# Fitting an antibody to a bacterial acyl carrier protein

The target, a bacterial acyl carrier protein: MSSKETIRSFFGPELENNRVENGDSLLMAGIIDSLKMMDLITFLEKEFDVSIGDDELMPENFDSIEAIDAFILEKKAA

The starting antibody Fv: VH: QVQLVQSGSELKKPGASVRISCKASGYKSTKYLSNWVRQAPGQGLEWMGWIDSVFGIPTYAQAFTGRFVFSLDTSVNTAYLQINSLEAGDTAVYYCARARHGERVGMAYWGQGTLVTVSS VL: QSALTQPPSASGSPGQSVTISCTGTSSDIGGYDYVSWYQQHPGSAPKLIIYEVSKRPSGVPDRFSGSKSGNTASLTVSGLQAEDEADYYCSSLTSGNKIVFGGGTKLTVL

In silico complex, binder last:
Amino acid sequence: MSSKETIRSFFGPELENNRVENGDSLLMAGIIDSLKMMDLITFLEKEFDVSIGDDELMPENFDSIEAIDAFILEKKAA
Amino acid sequence: QVQLVQSGSELKKPGASVRISCKASGYKSTKYLSNWVRQAPGQGLEWMGWIDSVFGIPTYAQAFTGRFVFSLDTSVNTAYLQINSLEAGDTAVYYCARARHGERVGMAYWGQGTLVTVSS
Amino acid sequence: QSALTQPPSASGSPGQSVTISCTGTSSDIGGYDYVSWYQQHPGSAPKLIIYEVSKRPSGVPDRFSGSKSGNTASLTVSGLQAEDEADYYCSSLTSGNKIVFGGGTKLTVL
Repeated sequence: MSSKETIRSFFGPELENNRVENGDSLLMAGIIDSLKMMDLITFLEKEFDVSIGDDELMPENFDSIEAIDAFILEKKAA
Repeated sequence: QVQLVQSGSELKKPGASVRISCKASGYKSTKYLSNWVRQAPGQGLEWMGWIDSVFGIPTYAQAFTGRFVFSLDTSVNTAYLQINSLEAGDTAVYYCARARHGERVGMAYWGQGTLVTVSS
Repeated sequence: QSALTQPPSASGSPGQSVTISCTGTSSDIGGYDYVSWYQQHPGSAPKLIIYEVSKRPSGVPDRFSGSKSGNTASLTVSGLQAEDEADYYCSSLTSGNKIVFGGGTKLTVL
């Protein structure tokens, strides 16, 4: 299973129901809220066995499936 | 060691605005929800909403959509509540609160409360 | 606005047990294991005494216990002491990813 497929699974059927593509903004699509953002961070740390630091908590890292995937791939290569 | 310290009490006229600050010290987490809770005199606790530290997305309880604005300055670990177009019914104690690191929704840390009195 | 129902008052004698109920719906207490209980003495901020239904923060005595069944959460205070006289509030996560409080229960120790 690709990392993008794993990341999409966190959001469930809401992505398909709202026709959200991997490059689309999750904020603009109304997919993410305050609680879901915190849950997303927890999910990513557990699922990919990474630690997300303070200086990495920037909106551009988490606002699309593609951005999240690129961030995770970069974390795992380090 | 965690402290949430709020700005002092406010006496305001109807129609004015107020901004309450809540500065955290000793709080180590950078991924958190900053809660706001209202308590009118002699009344129970009312969850107003929260704002996240990552995107700064506010979530408001339905009764607090409109005149209430949350913001967060993570560089100084300070949350803000602004109340616009104050009404007499806004007279209350306002609390900020946060969960422990790694905990989701249980509000373990509370500010001392800020009394806002709206009177003509 | 309270979506969770608590009795407005409860009482017990020193050394006895009191249970405070908190009733919601399948969209809050029934659907999520994120029930908290708060104790508030007059003039003070609330204090978290139970989180995630039944967990106690460090420093909270084990005579405070929490549980739930269906849509009803319960706080039990055993071995009642005078300092337990306070207002108690339950809260729950909701399906809307928001928090709701109960209306509060004034506990009197007779």

The site is mostly helical. Target L35, M37, M38, L57, P59 and F62 offer a hydrophobic surface, accompanied by the acidic D33, D39, E45 and D54. The heavy chain (HC) makes most of the contacts, while the light chain (LC) reaches target D33 and L35.

Antibody residues always carry HC or LC here, and numbering runs sequentially along each chain. Every structure and binding change below is a computed prediction, not an experimental observation.

## CDR-H1 and the tip of CDR-H2

Trial 1 combines HC Y32→K, HC L33→V and LC L93→V. The tyrosine only grazes target M38, HC L33 rests against target S34, L35 and M38, and LC L93 meets target L35. Predicted binding is much weaker, and no reliable pose emerges. Shortening both leucines may uncover target L35, though the new lysine could also be responsible.

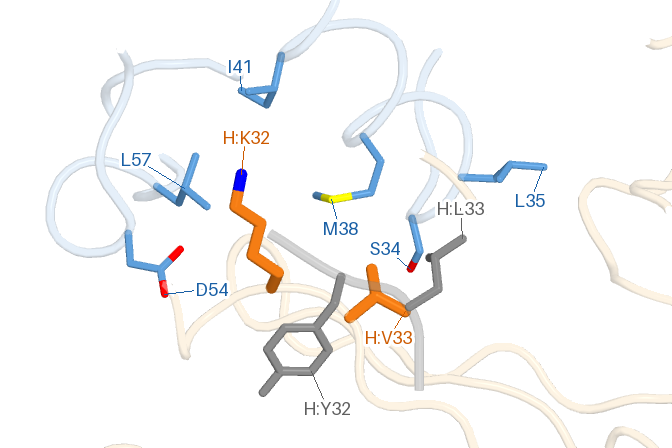
HC L33→V and HC Y32→K near target S34, L35 and M38, with old side chains in gray, new ones in orange and target residues in blue. Here and below, any dashes link polar atoms that lie close in one sampled model; only those that persist from model to model count as bonds in the text.

Trial 2, again from the start, makes HC K31→R and HC F55→W. The lysine forms a salt bridge with target E45, hydrogen bonds to the I52 backbone and touches M38, I41 and L57. The phenylalanine lies against target L27, M37, P59, F62 and D63. The pair is predicted to strengthen binding greatly, and this becomes the working design.

The arginine keeps target I52 and L57 and pairs with D54. The tryptophan covers target M37, M58, P59 and F62 and hydrogen bonds to the L57 backbone, which phenylalanine's ring cannot do. Either swap could supply the gain.

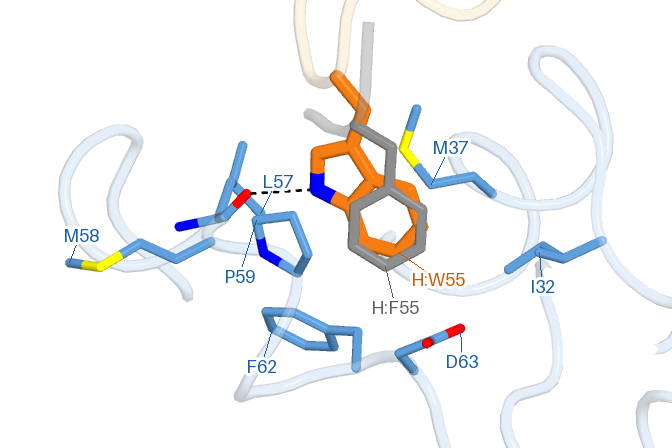
HC F55→W among target M37, L57, M58, P59 and F62.

Trial 3 tries HC V54→Y, where valine touches target M37 and L57, with HC W55→L at the tryptophan just described. Predicted binding is far weaker. The tyrosine adds contacts with target S34 and M38, but the leucine loses target F62 and the bond to the L57 backbone. Those losses, or crowding by tyrosine, may be the cause.

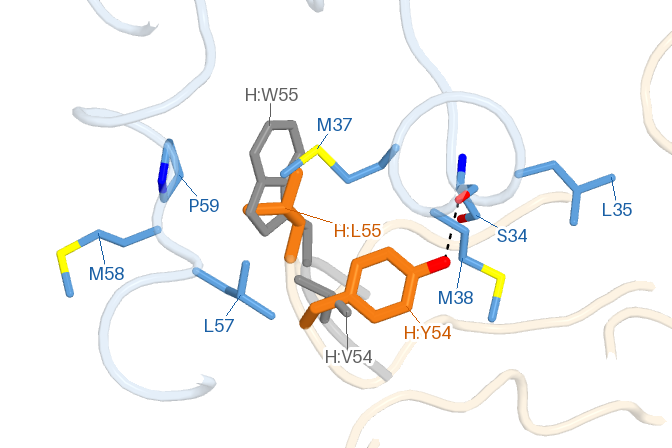
HC W55→L and HC V54→Y beside target S34, M37, M38, L57 and P59.

Trial 4 pairs HC T30→P with HC T59→I. The first threonine hydrogen bonds to target D54, and the second just brushes target S34. These swaps are predicted to weaken binding sharply, leaving the pose uncertain. Proline has no hydroxyl and restricts the backbone, so it may disturb CDR-H1, but the isoleucine's share is unknown.

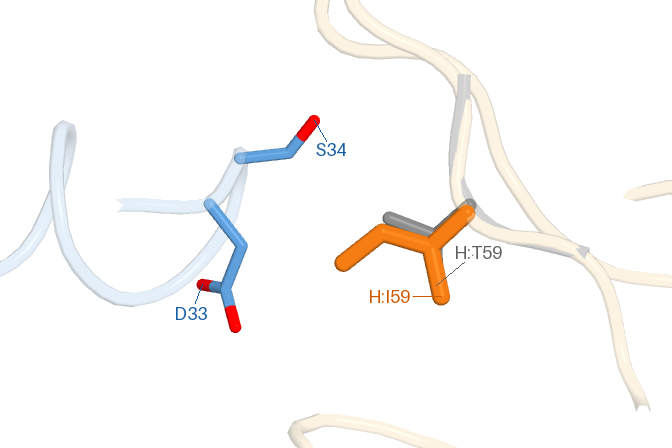
HC T59→I near target D33 and S34, with the variant laid onto the earlier design's pose.

Trial 5 makes HC R31→V and HC W55→L, replacing the arginine at target I52, D54 and L57 and the ring spanning target M37, M58, P59 and F62. Predicted binding is much weaker. There is no dependable pose to inspect, but neither new side chain can form its predecessor's polar bonds, which probably matters.

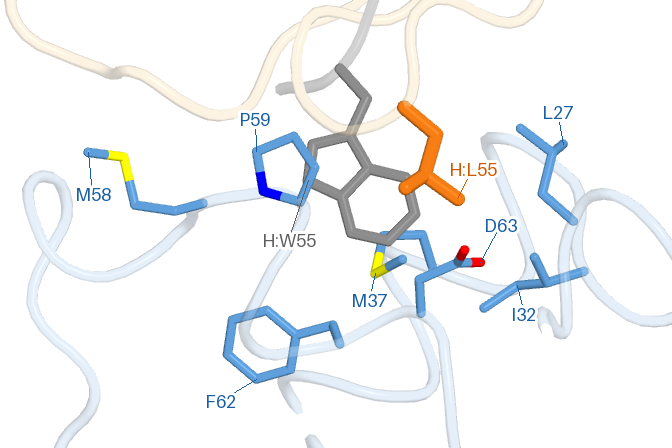
HC W55→L with target M37, M58, P59 and F62.

## Around target S34 and L35

Trial 6 is a single swap, HC I57→L, at a residue whose backbone hydrogen bonds to target S34. Predicted binding is stronger, and the leucine joins the working design. The backbone bond persists, so the contacts here do not explain the gain. Moving the side chain's branch away from the backbone may let the loop settle more comfortably.

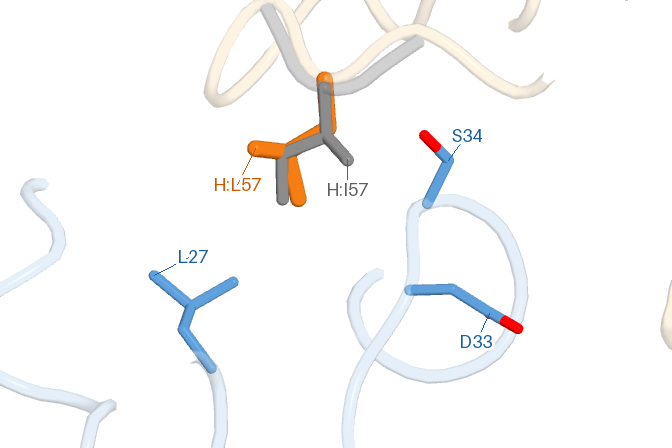
HC I57→L beside target L27, D33 and S34.

Trial 7 combines HC R31→V, HC S34→M and HC W55→L. The arginine now bridges to target E45 as well as D54, the tryptophan's patch extends to target L27 and I32, and HC S34 has no lasting contact. The set is predicted to weaken binding greatly, and the complex cannot be placed with confidence. As in trial 5, losing the arginine and tryptophan is a plausible cause, and the methionine offers no rescue.

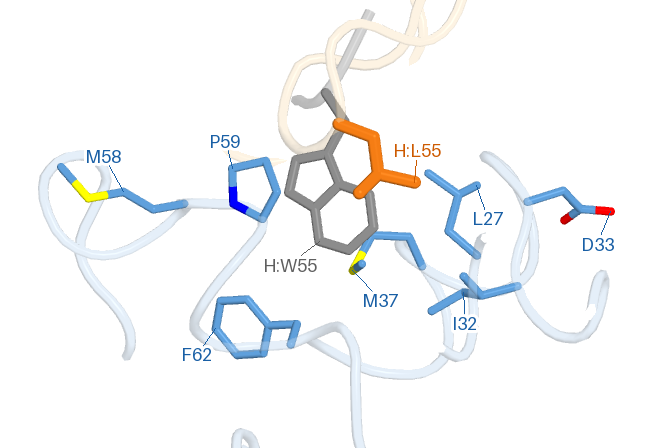
HC W55→L amid target L27, I32, M37, P59 and F62.

Trial 8 joins HC W55→L, on that same patch, to HC R104→Y and LC N97→G. HC R104 lies along target L35 and M38, forms a salt bridge with D39, and hydrogen bonds to T42 and the M38 backbone. LC N97 bonds to target D33 and touches L35. Predicted binding is far weaker.

The leucine retains only target M37 and P59, the tyrosine keeps the packing without the polar bonds, and the glycine hardly reaches target D33. Each swap gives something up, so the cost may be shared.

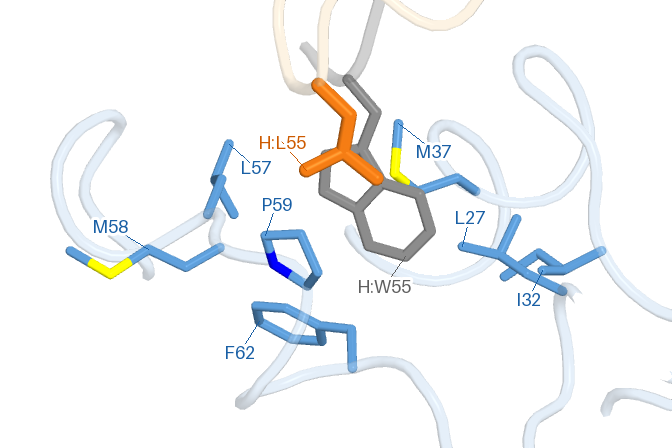
HC W55→L facing target M37, L57, P59 and F62.

Trial 9 brings HC D52→G, HC G56→Q and HC G106→P. The aspartate hydrogen bonds to target S34 and touches M37, while neither original glycine steadily contacts the target. Together they are predicted to strengthen binding, and all three are carried forward.

HC G52 bonds to target S34 through its backbone, HC L33 regains target L35, and HC W55 reaches target D63. The glutamine and proline make no steady contact. Removing a negative charge near an acidic target could help, as could changes in loop shape.

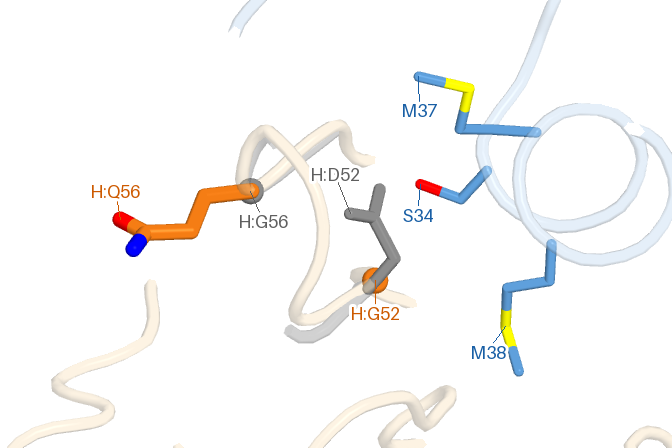
HC D52→G and HC G56→Q with target S34, M37 and M38.

Trial 10 tests HC L57→N, where leucine now leans on target L27 and keeps its backbone bond to S34. Predicted binding is weaker. Asparagine adds a hydrogen bond to target S34 but loses L27, suggesting that the hydrophobic contact is worth more than the extra polar one.

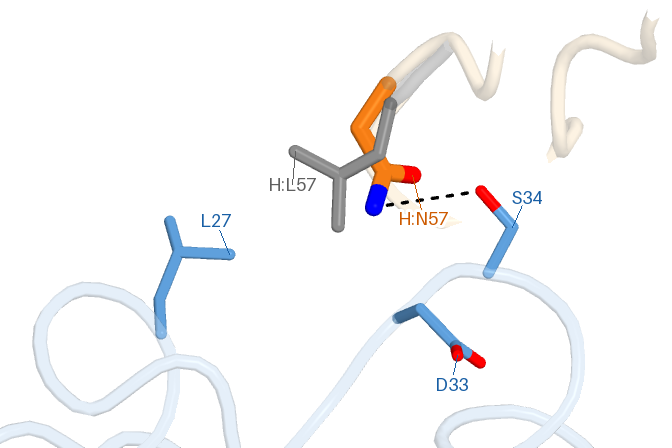
HC L57→N next to target L27, D33 and S34.

Trial 11 makes HC T30→F, HC R104→L and LC L93→M. The threonine bonds to target D54, the arginine bonds to target M38, D39 and T42, and the leucine touches target L35. The result is weaker predicted binding. The phenylalanine rests on target D54, the new leucine on L35 and M38, and the methionine on L35. Their predecessors' polar bonds are gone, and packing apparently cannot replace them.

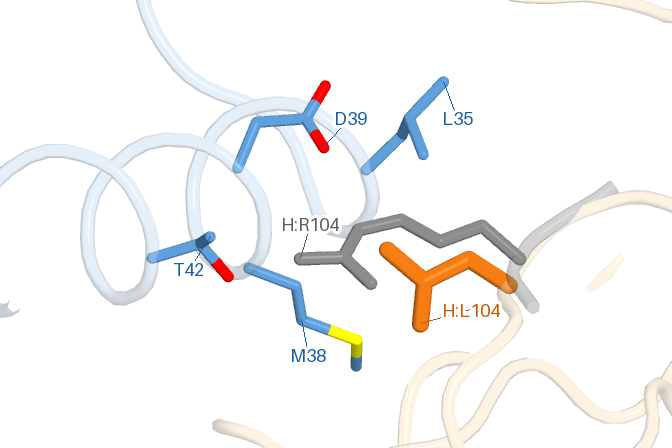
HC R104→L alongside target L35, M38, D39 and T42.

Trial 12 introduces HC L33→Y and HC L57→F. The first leucine sits against target S34, L35 and M38, and the second against target L27. Predicted binding is much weaker, with no trustworthy pose. One or both rings may be too large for the available space.

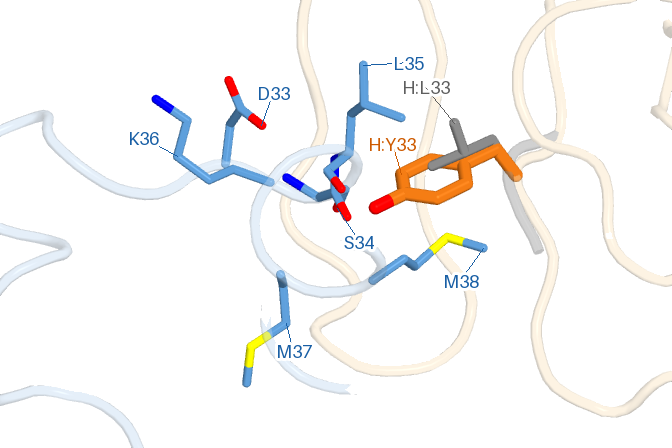
HC L33→Y near target S34, L35 and M38, with the variant laid onto the earlier design's pose.

Trial 13 makes HC L57→V, changing the side chain that meets target L27. This is predicted to weaken binding. The backbone bond to target S34 survives, but both this residue and HC W55 lose touch with target L27. Like isoleucine, valine branches close to the backbone, so leucine's shape and reach seem to matter beyond its hydrophobicity.

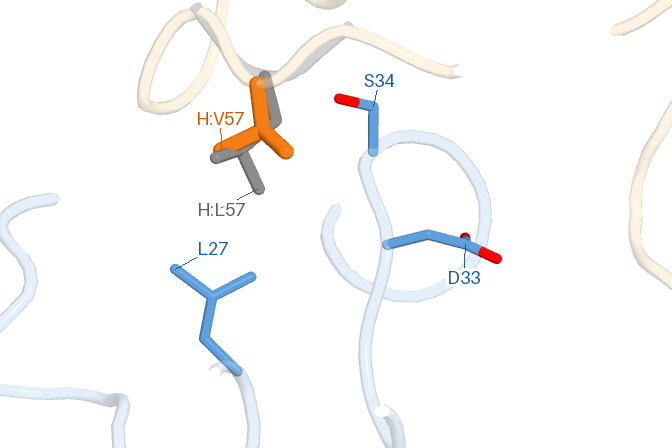
HC L57→V with target L27, D33 and S34.

## Target M37, L57 and the neighboring acids

Trial 14 is HC V54→W, at the valine nestled against target M37 and L57. Predicted binding is far weaker. The tryptophan keeps those neighbors and adds target S34 and M38, while HC W55 loses target D63. Tyrosine spread similarly in trial 3, so a large ring here may push the loop out of its best fit even as it touches more of the target.

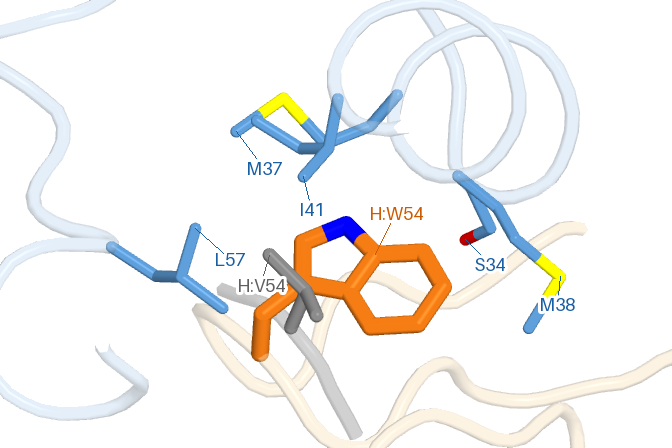
HC V54→W among target S34, M37, M38 and L57.

Trial 15 makes HC V54→E at the same contact with target M37 and L57. The swap is predicted to weaken binding. Glutamate still touches both, although HC W55 slips away from target L27. The likely cost is placing an unpaired charge against a hydrophobic surface.

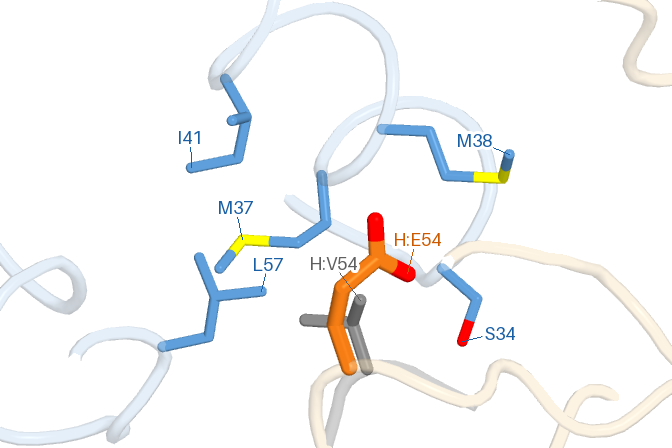
HC V54→E beside target M37, M38 and L57.

Trial 16 makes HC R31→V alone, replacing the arginine that bridges to target E45 and D54, bonds to the I52 backbone and touches L57. Predicted binding is weaker. Valine reaches only target M38, so the lost polar network is the probable reason. The drop is smaller than in trials 5 and 7, hinting that HC W55→L added to those losses, though the working design has since changed.

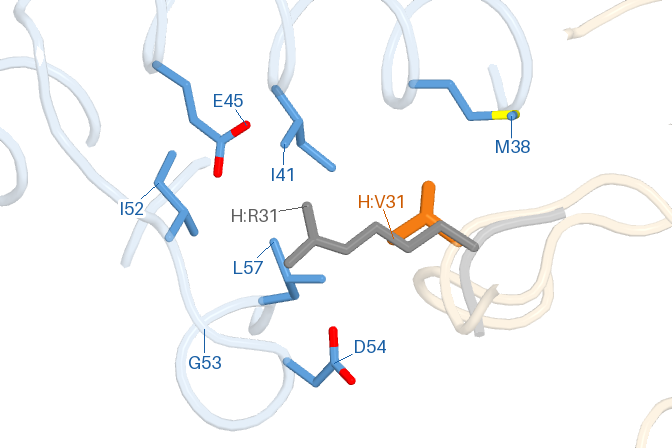
HC R31→V with target M38, E45, I52, D54 and L57.

## The interface as a whole

The best design comes from trial 9, and its predicted binding is much stronger than the start's. It carries HC K31→R, HC D52→G, HC F55→W, HC G56→Q, HC I57→L and HC G106→P, and its interface is modelled with confidence.

Its sequence: VH: QVQLVQSGSELKKPGASVRISCKASGYKSTRYLSNWVRQAPGQGLEWMGWIGSVWQLPTYAQAFTGRFVFSLDTSVNTAYLQINSLEAGDTAVYYCARARHGERVPMAYWGQGTLVTVSS VL: QSALTQPPSASGSPGQSVTISCTGTSSDIGGYDYVSWYQQHPGSAPKLIIYEVSKRPSGVPDRFSGSKSGNTASLTVSGLQAEDEADYYCSSLTSGNKIVFGGGTKLTVL

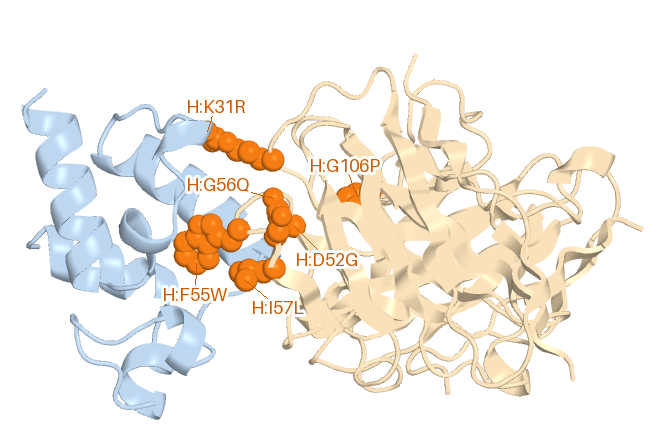
The whole final complex, with the target in pale blue, the antibody in pale orange and side chains that differ from the start as orange spheres.

The predictions favor a closely fitted hydrophobic center. Tryptophan at HC 55 covers the patch around target M37, P59 and F62 while bonding to the L57 backbone. Beside it, HC 54 does best as a small, uncharged valine, and HC 57 as a leucine that reaches target L27. HC L33, HC W50 and LC L93 surround target L35, although none was changed alone. Glycine at HC 52, glutamine at HC 56 and proline at HC 106 are supported only as a group.

Around that center, the predictions favor polar partners for the target's acids: arginine at HC 31 for target E45 and D54, arginine at HC 104 for target D39, threonine at HC 30 for target D54, and asparagine at LC 97 for target D33. Of these, only HC 31 was tested by itself. The results argue against bulk or negative charge at HC 54, shorter or polar side chains at HC 57, and trading salt bridges for hydrophobic packing. Leucine at HC 55 also looks best avoided, since every combination containing it has much weaker predicted binding.